Scientist: An arginine on a loop marks one edge of this site on a PilZ domain-containing protein from Chitinimonas. The target sequence is: MRMSQHDQTPEQRRAYYRLMTLEVAPLSCFVPVQGDEVEIDLVDLSAGGLGILGYMPGLLLRPGVKYRGIRIELPKLGTLVADIEIRVVNDITLRNGIRTTRSGAQFLNLGTPAQNLIQRYILQAERDRLAKLKP

The starting design, a helical minibinder of 74 residues, is: QKSLDELFEELEKKADPEIMQLLREIYEEVKDSPIMRKALQRFLQELLKKDPRYYYEHIVSFSAQIEEMIEEEQ

In silico complex, binder last:
């Protein structure tokens, strides 16, 4: 059963809102690959998963692929280690003709403390963004 | 805090000409928006800290983020 998002209030959408503002510090995310780490760029984060924009050599971005032990550095709050499964991969073409991808991944077996840490970060990041907009 | 000119000068020492051309194209796209110019400045400051072998992929990701921001404001 697919969960519907069209009935969400603006406040509910903010709980799942993409961390995709150019005025917020970027998130560092590292995927272990064959004894090394590959840094990827996150475009959104929620308690349920994350969005990846672009791709890196050495990463297979295909639905069903799992990555264990990825490391997300949450500024001011610490480091989160989690497992993910790639759920969707969409091709996109930029205005200049460059092709890239937007991928969605789901957290696997994320415990309540980790879920709470992500929610705290999202709320703090939204508060910091709103504070920069006030006169 | 380094100016965009200073950041471009530093990156030119690390990046190949194709990368620098991509960065100049992004600059031309954002130069008339103070908010987006500042976003580029922050991105370049972080890019300098990263492995130059992967500059292309990070730049493409940044370009895609810029396009998504522009589309959301329309």
């Amino acid at each position: 059963m697919r969960m519907s998002q069209h009935d969400q209030t603006p406040e509910q959408r903010r709980a799942y809102y993409r961390l995709m503002t150019l005025e917020v510090a970027p998130l560092s995310c590292f995927v272990p690959v064959q004894g090394d780490e590959v840094e990827i760029d996150l475009v959104d984060l929620s308690a349920g998963g994350l969005g990846i924009l672009g791709y890196m050599p050495g990463l297979l971005l295909r639905p069903g692929v799992k990555y264990r032990g990825i490391r997300i550095e949450l500024p001011k709050l610490g480091t989160l280690v989690a497992d993910i499964e790639i759920r969707v991969v969409n091709d996109i073409t930029l205005r200049n003709g460059i092709r890239t991808t937007r991928s969605g991944a789901q957290f696997l077996n994320l415990g309540t403390p980790a879920q709470n840490l992500i929610q705290r970060y999202i709320l703090q990041a939204e508060r910091d963004r709103l504070a920069k907009l006030k006169p | 805090q380094k100016s965009l000119d200073e950041l471009f000068e530093e990156l030119e020492k690390k990046a190949d000409p194709e990368i620098m051309q991509l960065l100049r194209e992004i600059y031309e796209e954002v130069k008339d928006s103070p908010i987006m110019r500042k976003a580029l400045q922050r991105f370049l400051q972080e890019l300098l800290k990263k492995d130059p072998r992967y500059y292309y992929e990070h730049i493409v990701s940044f370009s895609a983020q810029i396009e998504e921001m522009i589309e959301e404001e329309q």

How do they meet?

Colleague: The binder's fourth helix runs from target Met56 and Pro57, across Leu53, to Leu94 and that arginine, Arg95. Its third helix lies against target Leu22 and Pro26. All structures and outcomes here come from comparing computed models, with nothing measured.

Scientist: Take Glu25Leu+Met69Leu. Binder Glu25 grazes target Asn96, and Met69 rests on target Leu22. Does this hurt or help binding?

Colleague: It hurts badly in the prediction. The mutant has no reliable placement on the target, so contacts cannot tell us which mutation is responsible. The starting design remains the current lead.

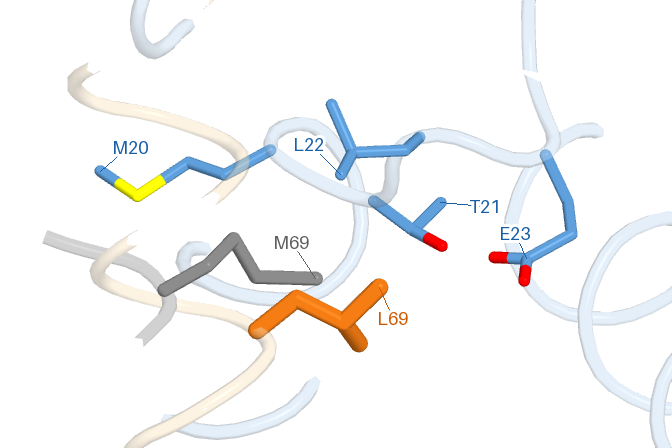
Met69Leu near target Thr21, Leu22 and Glu23, with the old side chain gray, the new one orange and target residues blue. The close-ups each come from a single predicted structure, whose polar contacts are dashed; the discussion ignores those that don't recur across predictions.

Scientist: Ser61, in the fourth helix, touches target Asp41 and hydrogen-bonds to the backbone of target Leu53. Would Ser61Gly strengthen the grip?

Colleague: Yes, predicted binding strengthens greatly, and this becomes the current lead. Gly61 only brushes target Leu53 and Gly54, but binder Arg42 gains contact with target Val24 and Pro26, and binder Lys50 hydrogen-bonds to target Ser28. Removing the side chain probably lets the binder settle more snugly.

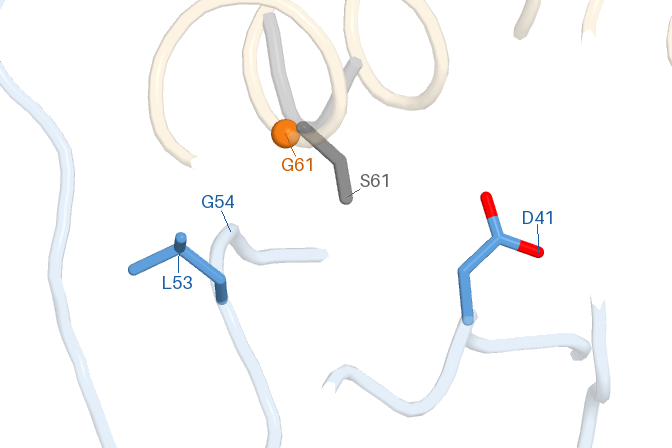
Ser61Gly beside target Asp41, Leu53 and Gly54.

Scientist: Binder Glu67 lies against target Leu94 and Arg95, making a salt bridge to the arginine and a hydrogen bond to its backbone. Is Glu67Leu a stronger binder?

Colleague: No, it is predicted to be far weaker, and its position becomes uncertain. Leucine can make neither polar interaction, which may leave this end of the helix unanchored.

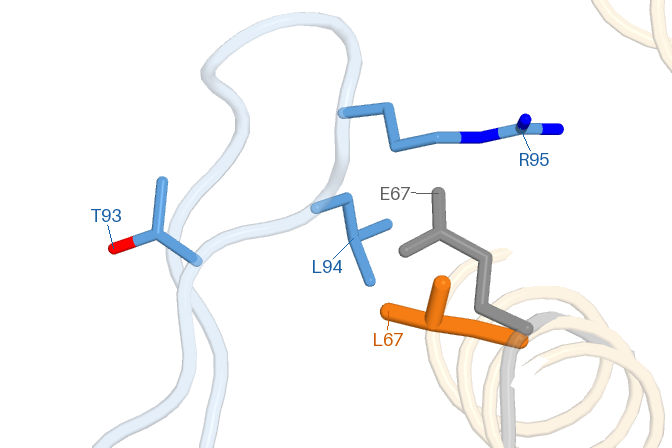
Glu67Leu laid onto the earlier design's pose, with target Thr93, Leu94 and Arg95.

Scientist: Glu29, in the second helix, pairs with target Arg95, while Glu57, in the fourth, meets target Tyr55, Met56 and Pro57. Does Glu29Leu+Glu57Tyr hurt or help?

Colleague: It helps predicted binding, and both mutations join the current lead. Leu29 leans on Arg95, and Tyr57 keeps the same loop neighbours. Binder Glu25 gains a hydrogen bond to target Asn96, while Lys50 loses its bond to target Ser28. An aromatic ring plausibly suits that largely nonpolar loop, though either mutation could supply the gain.

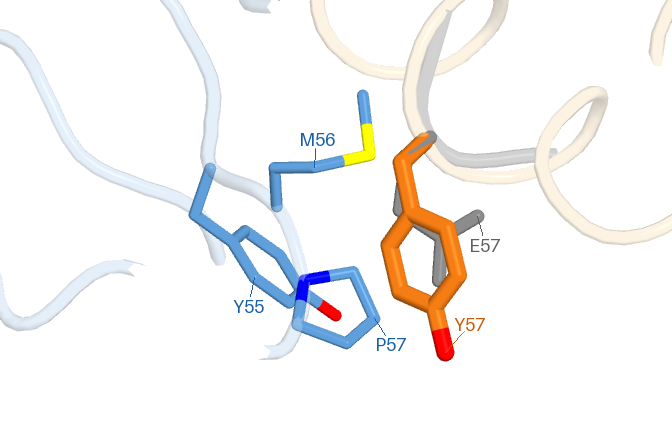
Glu57Tyr beside target Tyr55, Met56 and Pro57.

Scientist: Binder Glu46 sits against target Pro26, and Phe62 against target Leu22. Would Glu46Asp+Phe62Pro tighten the hold?

Colleague: No, the modelled grip weakens sharply. The binder adopts a different pose, with neither new residue in lasting contact. Proline lacks the backbone hydrogen a helix needs, so I suspect it disturbs the fourth helix, although the shorter aspartate may contribute.

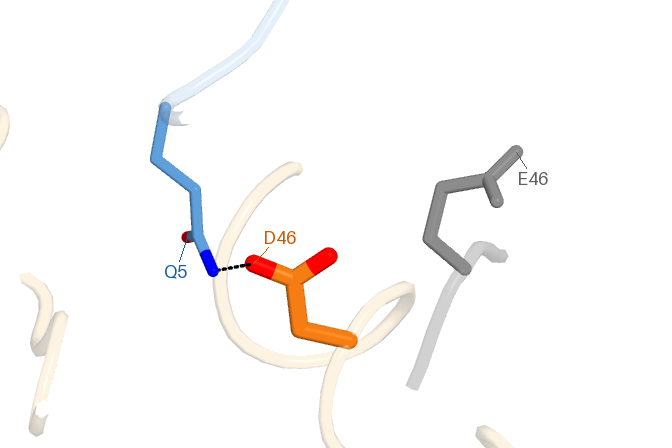
Glu46Asp with the old binder laid onto the new pose, near target Gln5.

Scientist: Binder His58 touches target Glu39, Asp41 and Met56, hydrogen-bonding to Asp41, and Glu67 holds the target's Arg95 loop. Is His58Val+Glu67Asp a stronger binder?

Colleague: No, it is computed to be much weaker. Asp67 keeps the backbone bond and forms a salt bridge with Arg95, but leaves target Leu94. Val58 hardly reaches Asp41 and has no polar group to offer it. Losing the histidine's fit could explain much of the drop, but that is not isolated.

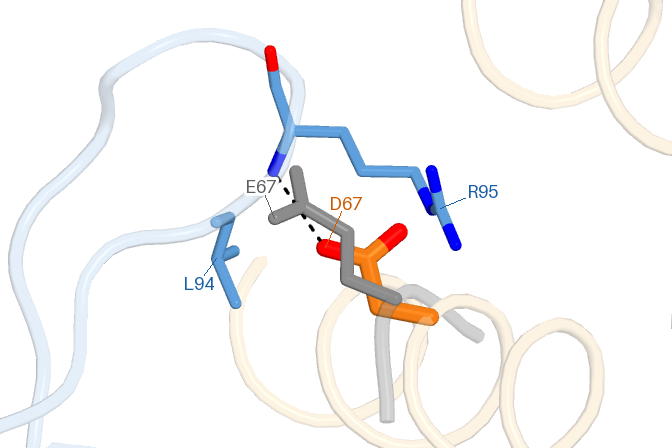
Glu67Asp beside target Leu94 and Arg95.

Scientist: Gln1, at the binder's tip, has no regular partner on the target. Does Gln1Ser hurt or help?

Colleague: Neither, by the prediction. Serine is just as unengaged, presumably too distant to matter, and the current lead stands.

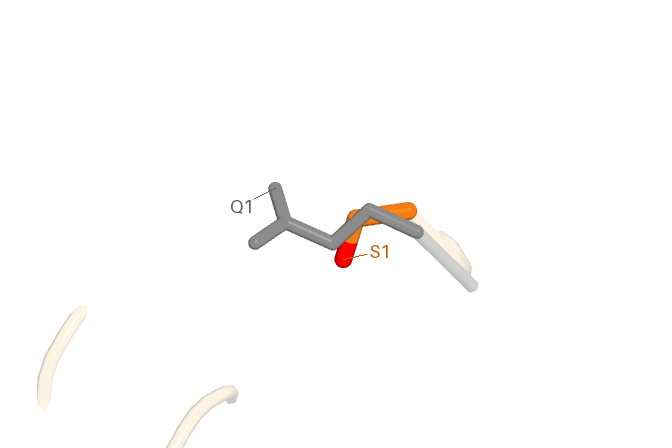
Gln1Ser, with no target residue close enough to draw.

Scientist: Arg42, in the third helix, touches target Val24 and hydrogen-bonds to the target backbone at Leu22 and Val24. Would Arg42Leu strengthen the grip?

Colleague: No, predicted binding stays roughly where it was, so Arg42 is kept. Leucine nestles against target Glu23, Val24 and Ala25, and that packing may compensate for the missing hydrogen bonds.

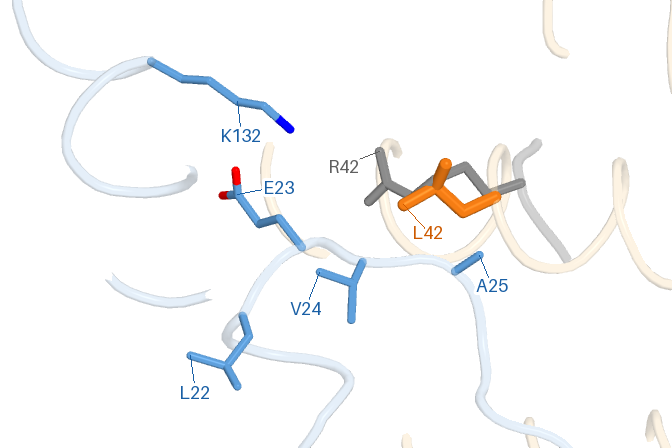
Arg42Leu among target Leu22, Glu23, Val24 and Ala25.

Scientist: Binder Glu25 bonds to target Asn96, Ser63 skims target Leu94, and Glu67 engages target Leu94 and Arg95. Is Glu25Lys+Ser63Ala+Glu67Gln stronger?

Colleague: No, it is a weaker binder in the model. Lys25 lets go of Asn96, Ala63 still skims Leu94, and Gln67 bonds to the target backbone at Thr93 and Arg95. Removing two negative charges and adding a positive one may be unfavorable near that arginine.

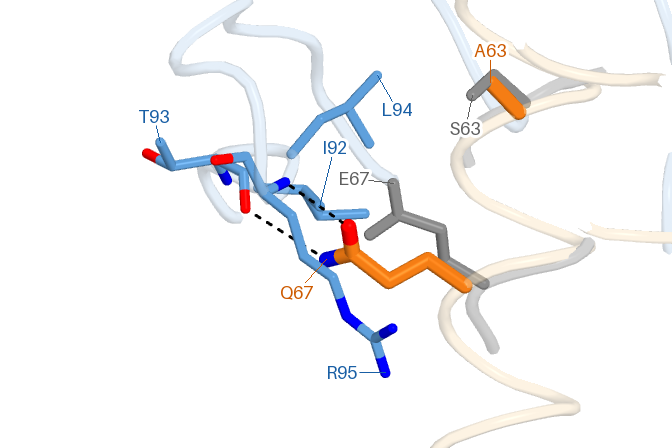
Glu67Gln and Ser63Ala beside target Ile92, Thr93, Leu94 and Arg95.

Scientist: His58Asn+Glu67Leu replaces the binder residues that hydrogen-bond to target Asp41 and the Arg95 backbone. Does it hurt or help?

Colleague: It is predicted to hurt severely, and no dependable arrangement emerges. Glu67Leu does the same alone in an earlier design, so this says little about asparagine at position 58.

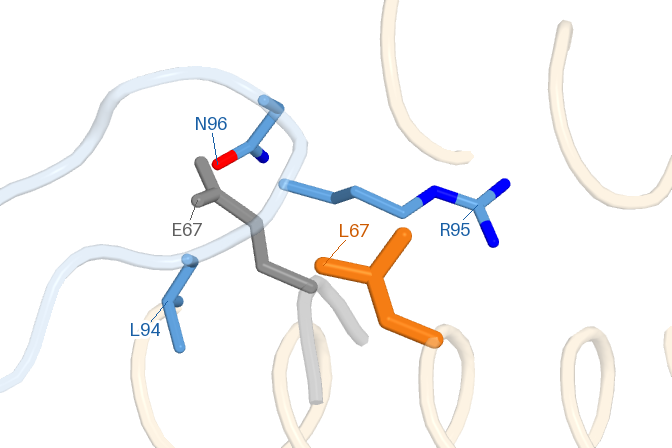
Glu67Leu near target Leu94, Arg95 and Asn96.

Scientist: Binder Glu46 meets target Pro26, Glu67 holds the target's Arg95 loop, and Glu68 touches target Leu53 while pairing with Arg102. Would Glu46Leu+Glu67Asp+Glu68Asn improve the grip?

Colleague: No, the computed grip weakens. Leu46 retains Pro26 and Asp67 retains Arg95, but Asp67 misses target Leu94 and Asn68 loses the salt bridge. Both Asp67 mutants lose Leu94, hinting that glutamate's extra length is useful, though both carry other mutations.

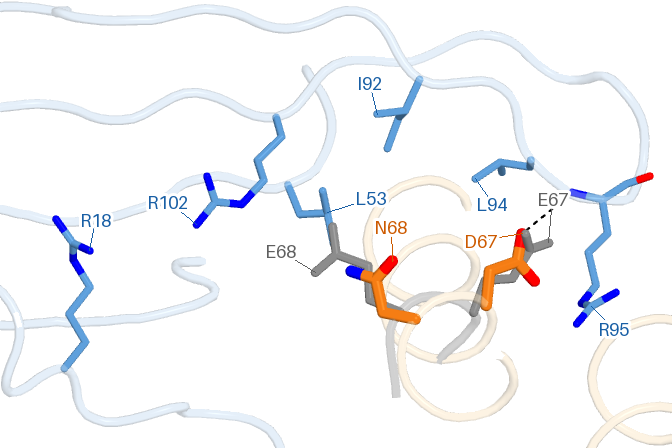
Glu67Asp and Glu68Asn with target Leu53, Leu94, Arg95 and Arg102.

Scientist: The binder's own Leu22, in its second helix, lightly contacts target Asn96 and Ile98. Is Leu22Val a stronger binder?

Colleague: No, it is expected to be weaker. Valine loses those contacts, but they seem too faint to explain the result fully. A shorter side chain may also support the binder's helices less well.

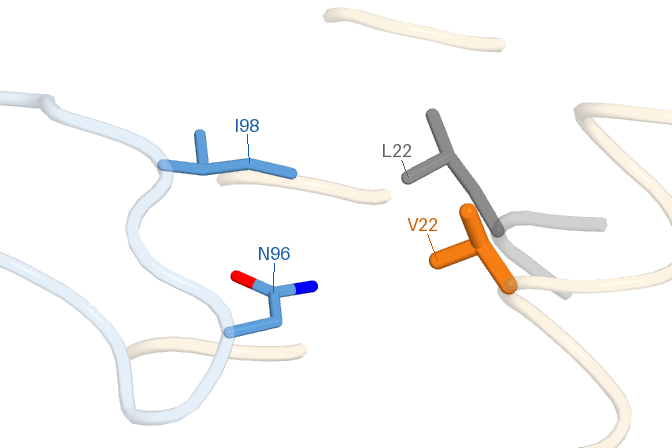
Binder Leu22Val near target Asn96 and Ile98.

Scientist: Binder Tyr54 and Tyr57 cover target Met56 and Pro57, with Tyr57 also on target Tyr55, and Glu67 bonds to target Arg95. Does Tyr54Phe+Tyr57Asn+Glu67Phe hurt or help?

Colleague: It hurts predicted binding greatly, and the pose shifts. Phe54 meets target Val38, Glu39 and Met56, and Asn57 bonds to the Tyr55 backbone, but neither covers Pro57. Phe67 lies on the Arg95 loop without the hydrogen bond. Disturbing both ends of the helix probably unseats it.

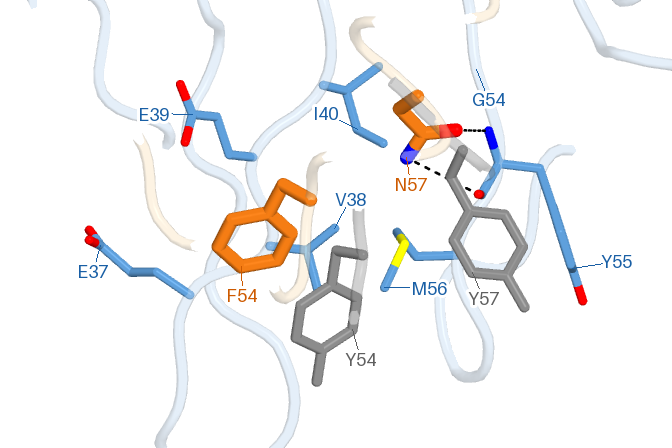
Tyr57Asn and Tyr54Phe with target Val38, Glu39, Gly54, Tyr55 and Met56.

Scientist: Binder Glu46 rests on target Pro26, Glu67 bonds to target Arg95, and Ile70 just reaches that arginine. Would Glu46Lys+Glu67Ala+Ile70Leu strengthen the hold?

Colleague: No, the modelled hold weakens. Lys46 adds hydrogen bonds to target Ser28 and the Pro26 backbone, but Ala67 merely grazes target Leu94, and Leu70 makes no lasting contact. The new bonds apparently cannot offset releasing Arg95.

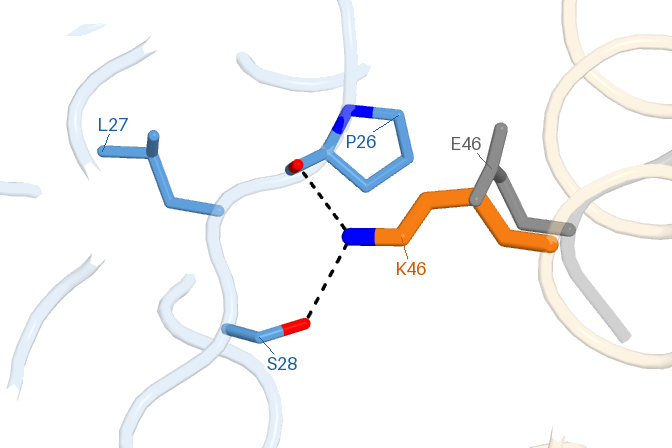
Glu46Lys beside target Pro26, Leu27 and Ser28.

Scientist: Binder Leu22 brushes target Asn96 and Ile98, and Glu67 sits on target Leu94 and Arg95. Is Leu22Ala+Glu67Ser stronger?

Colleague: No, it is predicted to bind more weakly. Ala22 loses touch with the target, Ser67 scarcely reaches Leu94, and binder Glu25 loses its bond to Asn96. Both replacements look too short for this loop, consistent with the Leu22Val result.

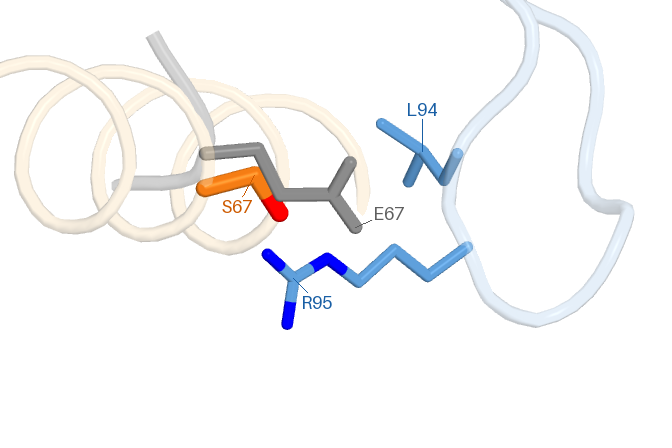
Glu67Ser near target Leu94 and Arg95.

Scientist: Binder Ala39 and Ile66 both contact target Leu22, while Glu67 holds the target's Arg95 loop. Does Ala39Tyr+Ile66Phe+Glu67Tyr hurt or help?

Colleague: It hurts computed binding. Tyr39 reaches target Leu22 and Glu23, but Phe66 only glances off that leucine, and Tyr67 lies against Leu94 and Arg95 without the backbone bond. Added bulk seems a poor substitute for fit, though the individual effects cannot be separated.

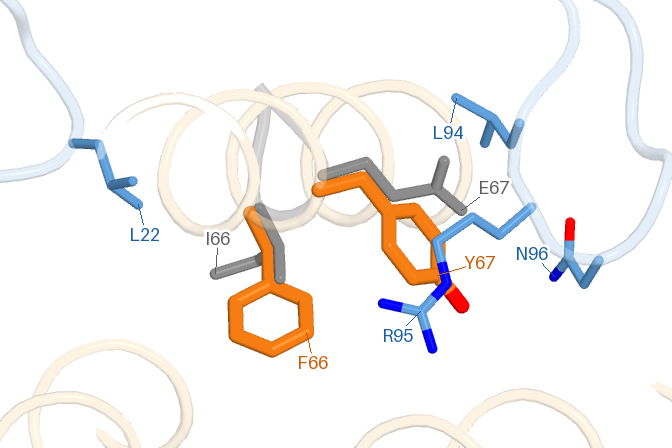
Glu67Tyr and Ile66Phe with target Leu22, Leu94, Arg95 and Asn96.

Scientist: Binder Lys38 and Glu71 have no consistent target contacts, and Ser63 skims target Leu94. Would Lys38Ala+Ser63Met+Glu71Asp strengthen the grip?

Colleague: Yes, it strengthens predicted binding, and all three mutations enter the current lead. Met63 presses against Leu94, Asp71 forms a salt bridge with target Arg95, and Ala38 stays unengaged. A nonpolar partner for the leucine and an acid for the arginine plausibly explain the gain, but no single mutation can take the credit.

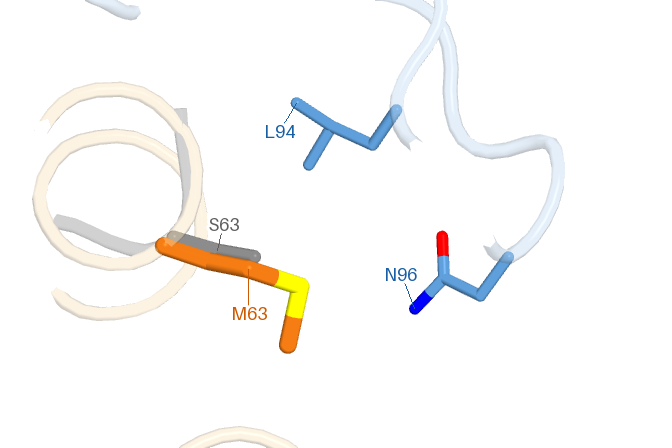
Ser63Met beside target Leu94 and Asn96.

Scientist: Binder Tyr54 covers target Met56 and Pro57, and Glu68 forms a salt bridge with target Arg102. Is Tyr54Leu+Glu68Leu a stronger binder?

Colleague: No, it is predicted to bind about as well, and the current lead stands. Leu54 keeps Met56, while Leu68 lightly touches target Leu53 and Arg102. The ring and the salt bridge both appear dispensable, unless opposing effects cancel.

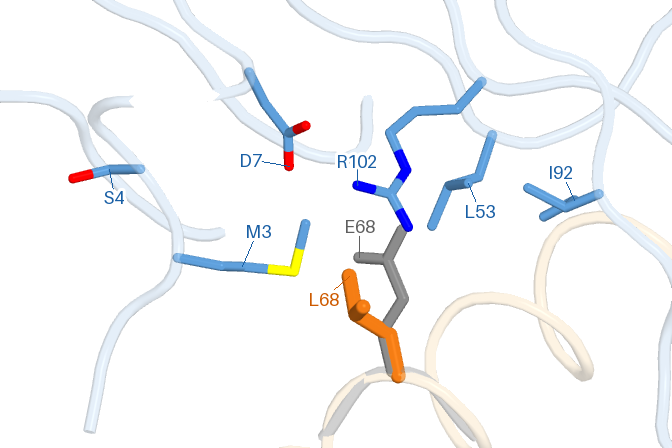
Glu68Leu near target Leu53, Ile92 and Arg102.

Scientist: With binder Glu68 still paired to target Arg102, does Glu68Pro hurt or help?

Colleague: It hurts heavily in the prediction. Pro68 has no stable target contact, although binder Lys50 gains a salt bridge to target Asp41. Since the leucine mutant gives up the Arg102 pairing at little apparent cost, distortion of the fourth helix is the likelier cause.

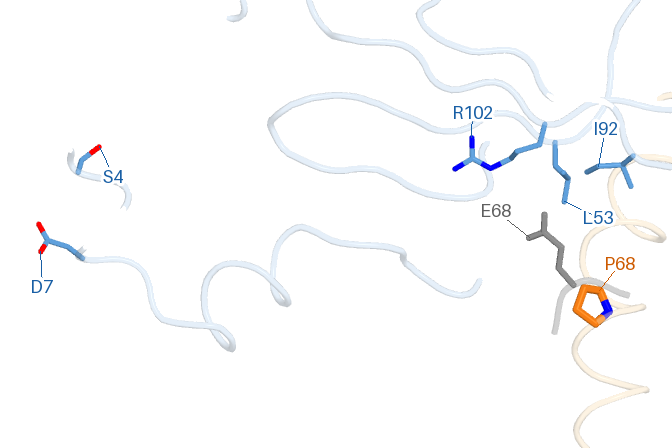
Glu68Pro near target Leu53, Ile92 and Arg102.

Scientist: Which design comes out best overall?

Colleague: The one carrying Glu29Leu+Lys38Ala+Glu57Tyr+Ser61Gly+Ser63Met+Glu71Asp. It is predicted to bind far better than the start, with a confidently modelled interface. Its sequence is: QKSLDELFEELEKKADPEIMQLLREIYELVKDSPIMRAALQRFLQELLKKDPRYYYYHIVGFMAQIEEMIDEEQ

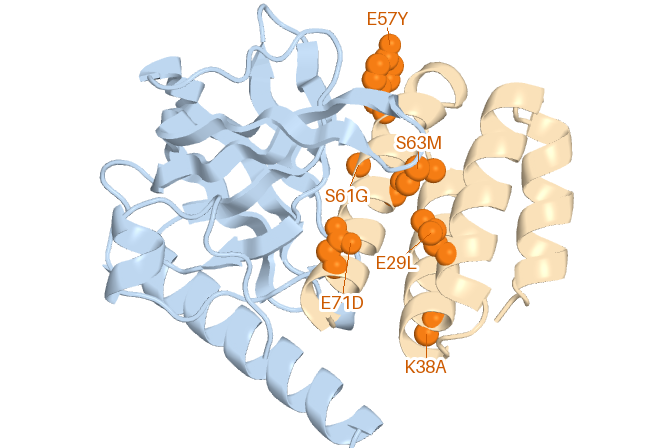
The whole final complex, with the target pale blue, the binder pale orange and side chains that differ from the start as orange spheres.

Scientist: So what does this target want from a binder?

Colleague: The predictions favor an unbroken fourth helix with glycine at binder position 61, facing target Leu53 and Gly54. They also favor glutamate at 67, long enough to touch target Leu94 and able to hydrogen-bond to the Arg95 backbone. Every mutant replacing it fares worse, though only leucine is tested alone. Binder position 22 does better with leucine than with smaller residues.

The evidence from combined mutations is less direct. It supports methionine at 63 against target Leu94, aspartate at 71 and leucine at 29 beside target Arg95, tyrosine at 57 over target Met56 and Pro57, and histidine at 58 bonded to target Asp41. It also suggests keeping the nonpolar binder residues Phe62, Ile66 and Met69 around target Leu22.

Binder positions 1, 42, 54 and 68 allow some freedom. The predictions argue against proline in the fourth helix, and against trading the acid at 67 for a short or greasy side chain.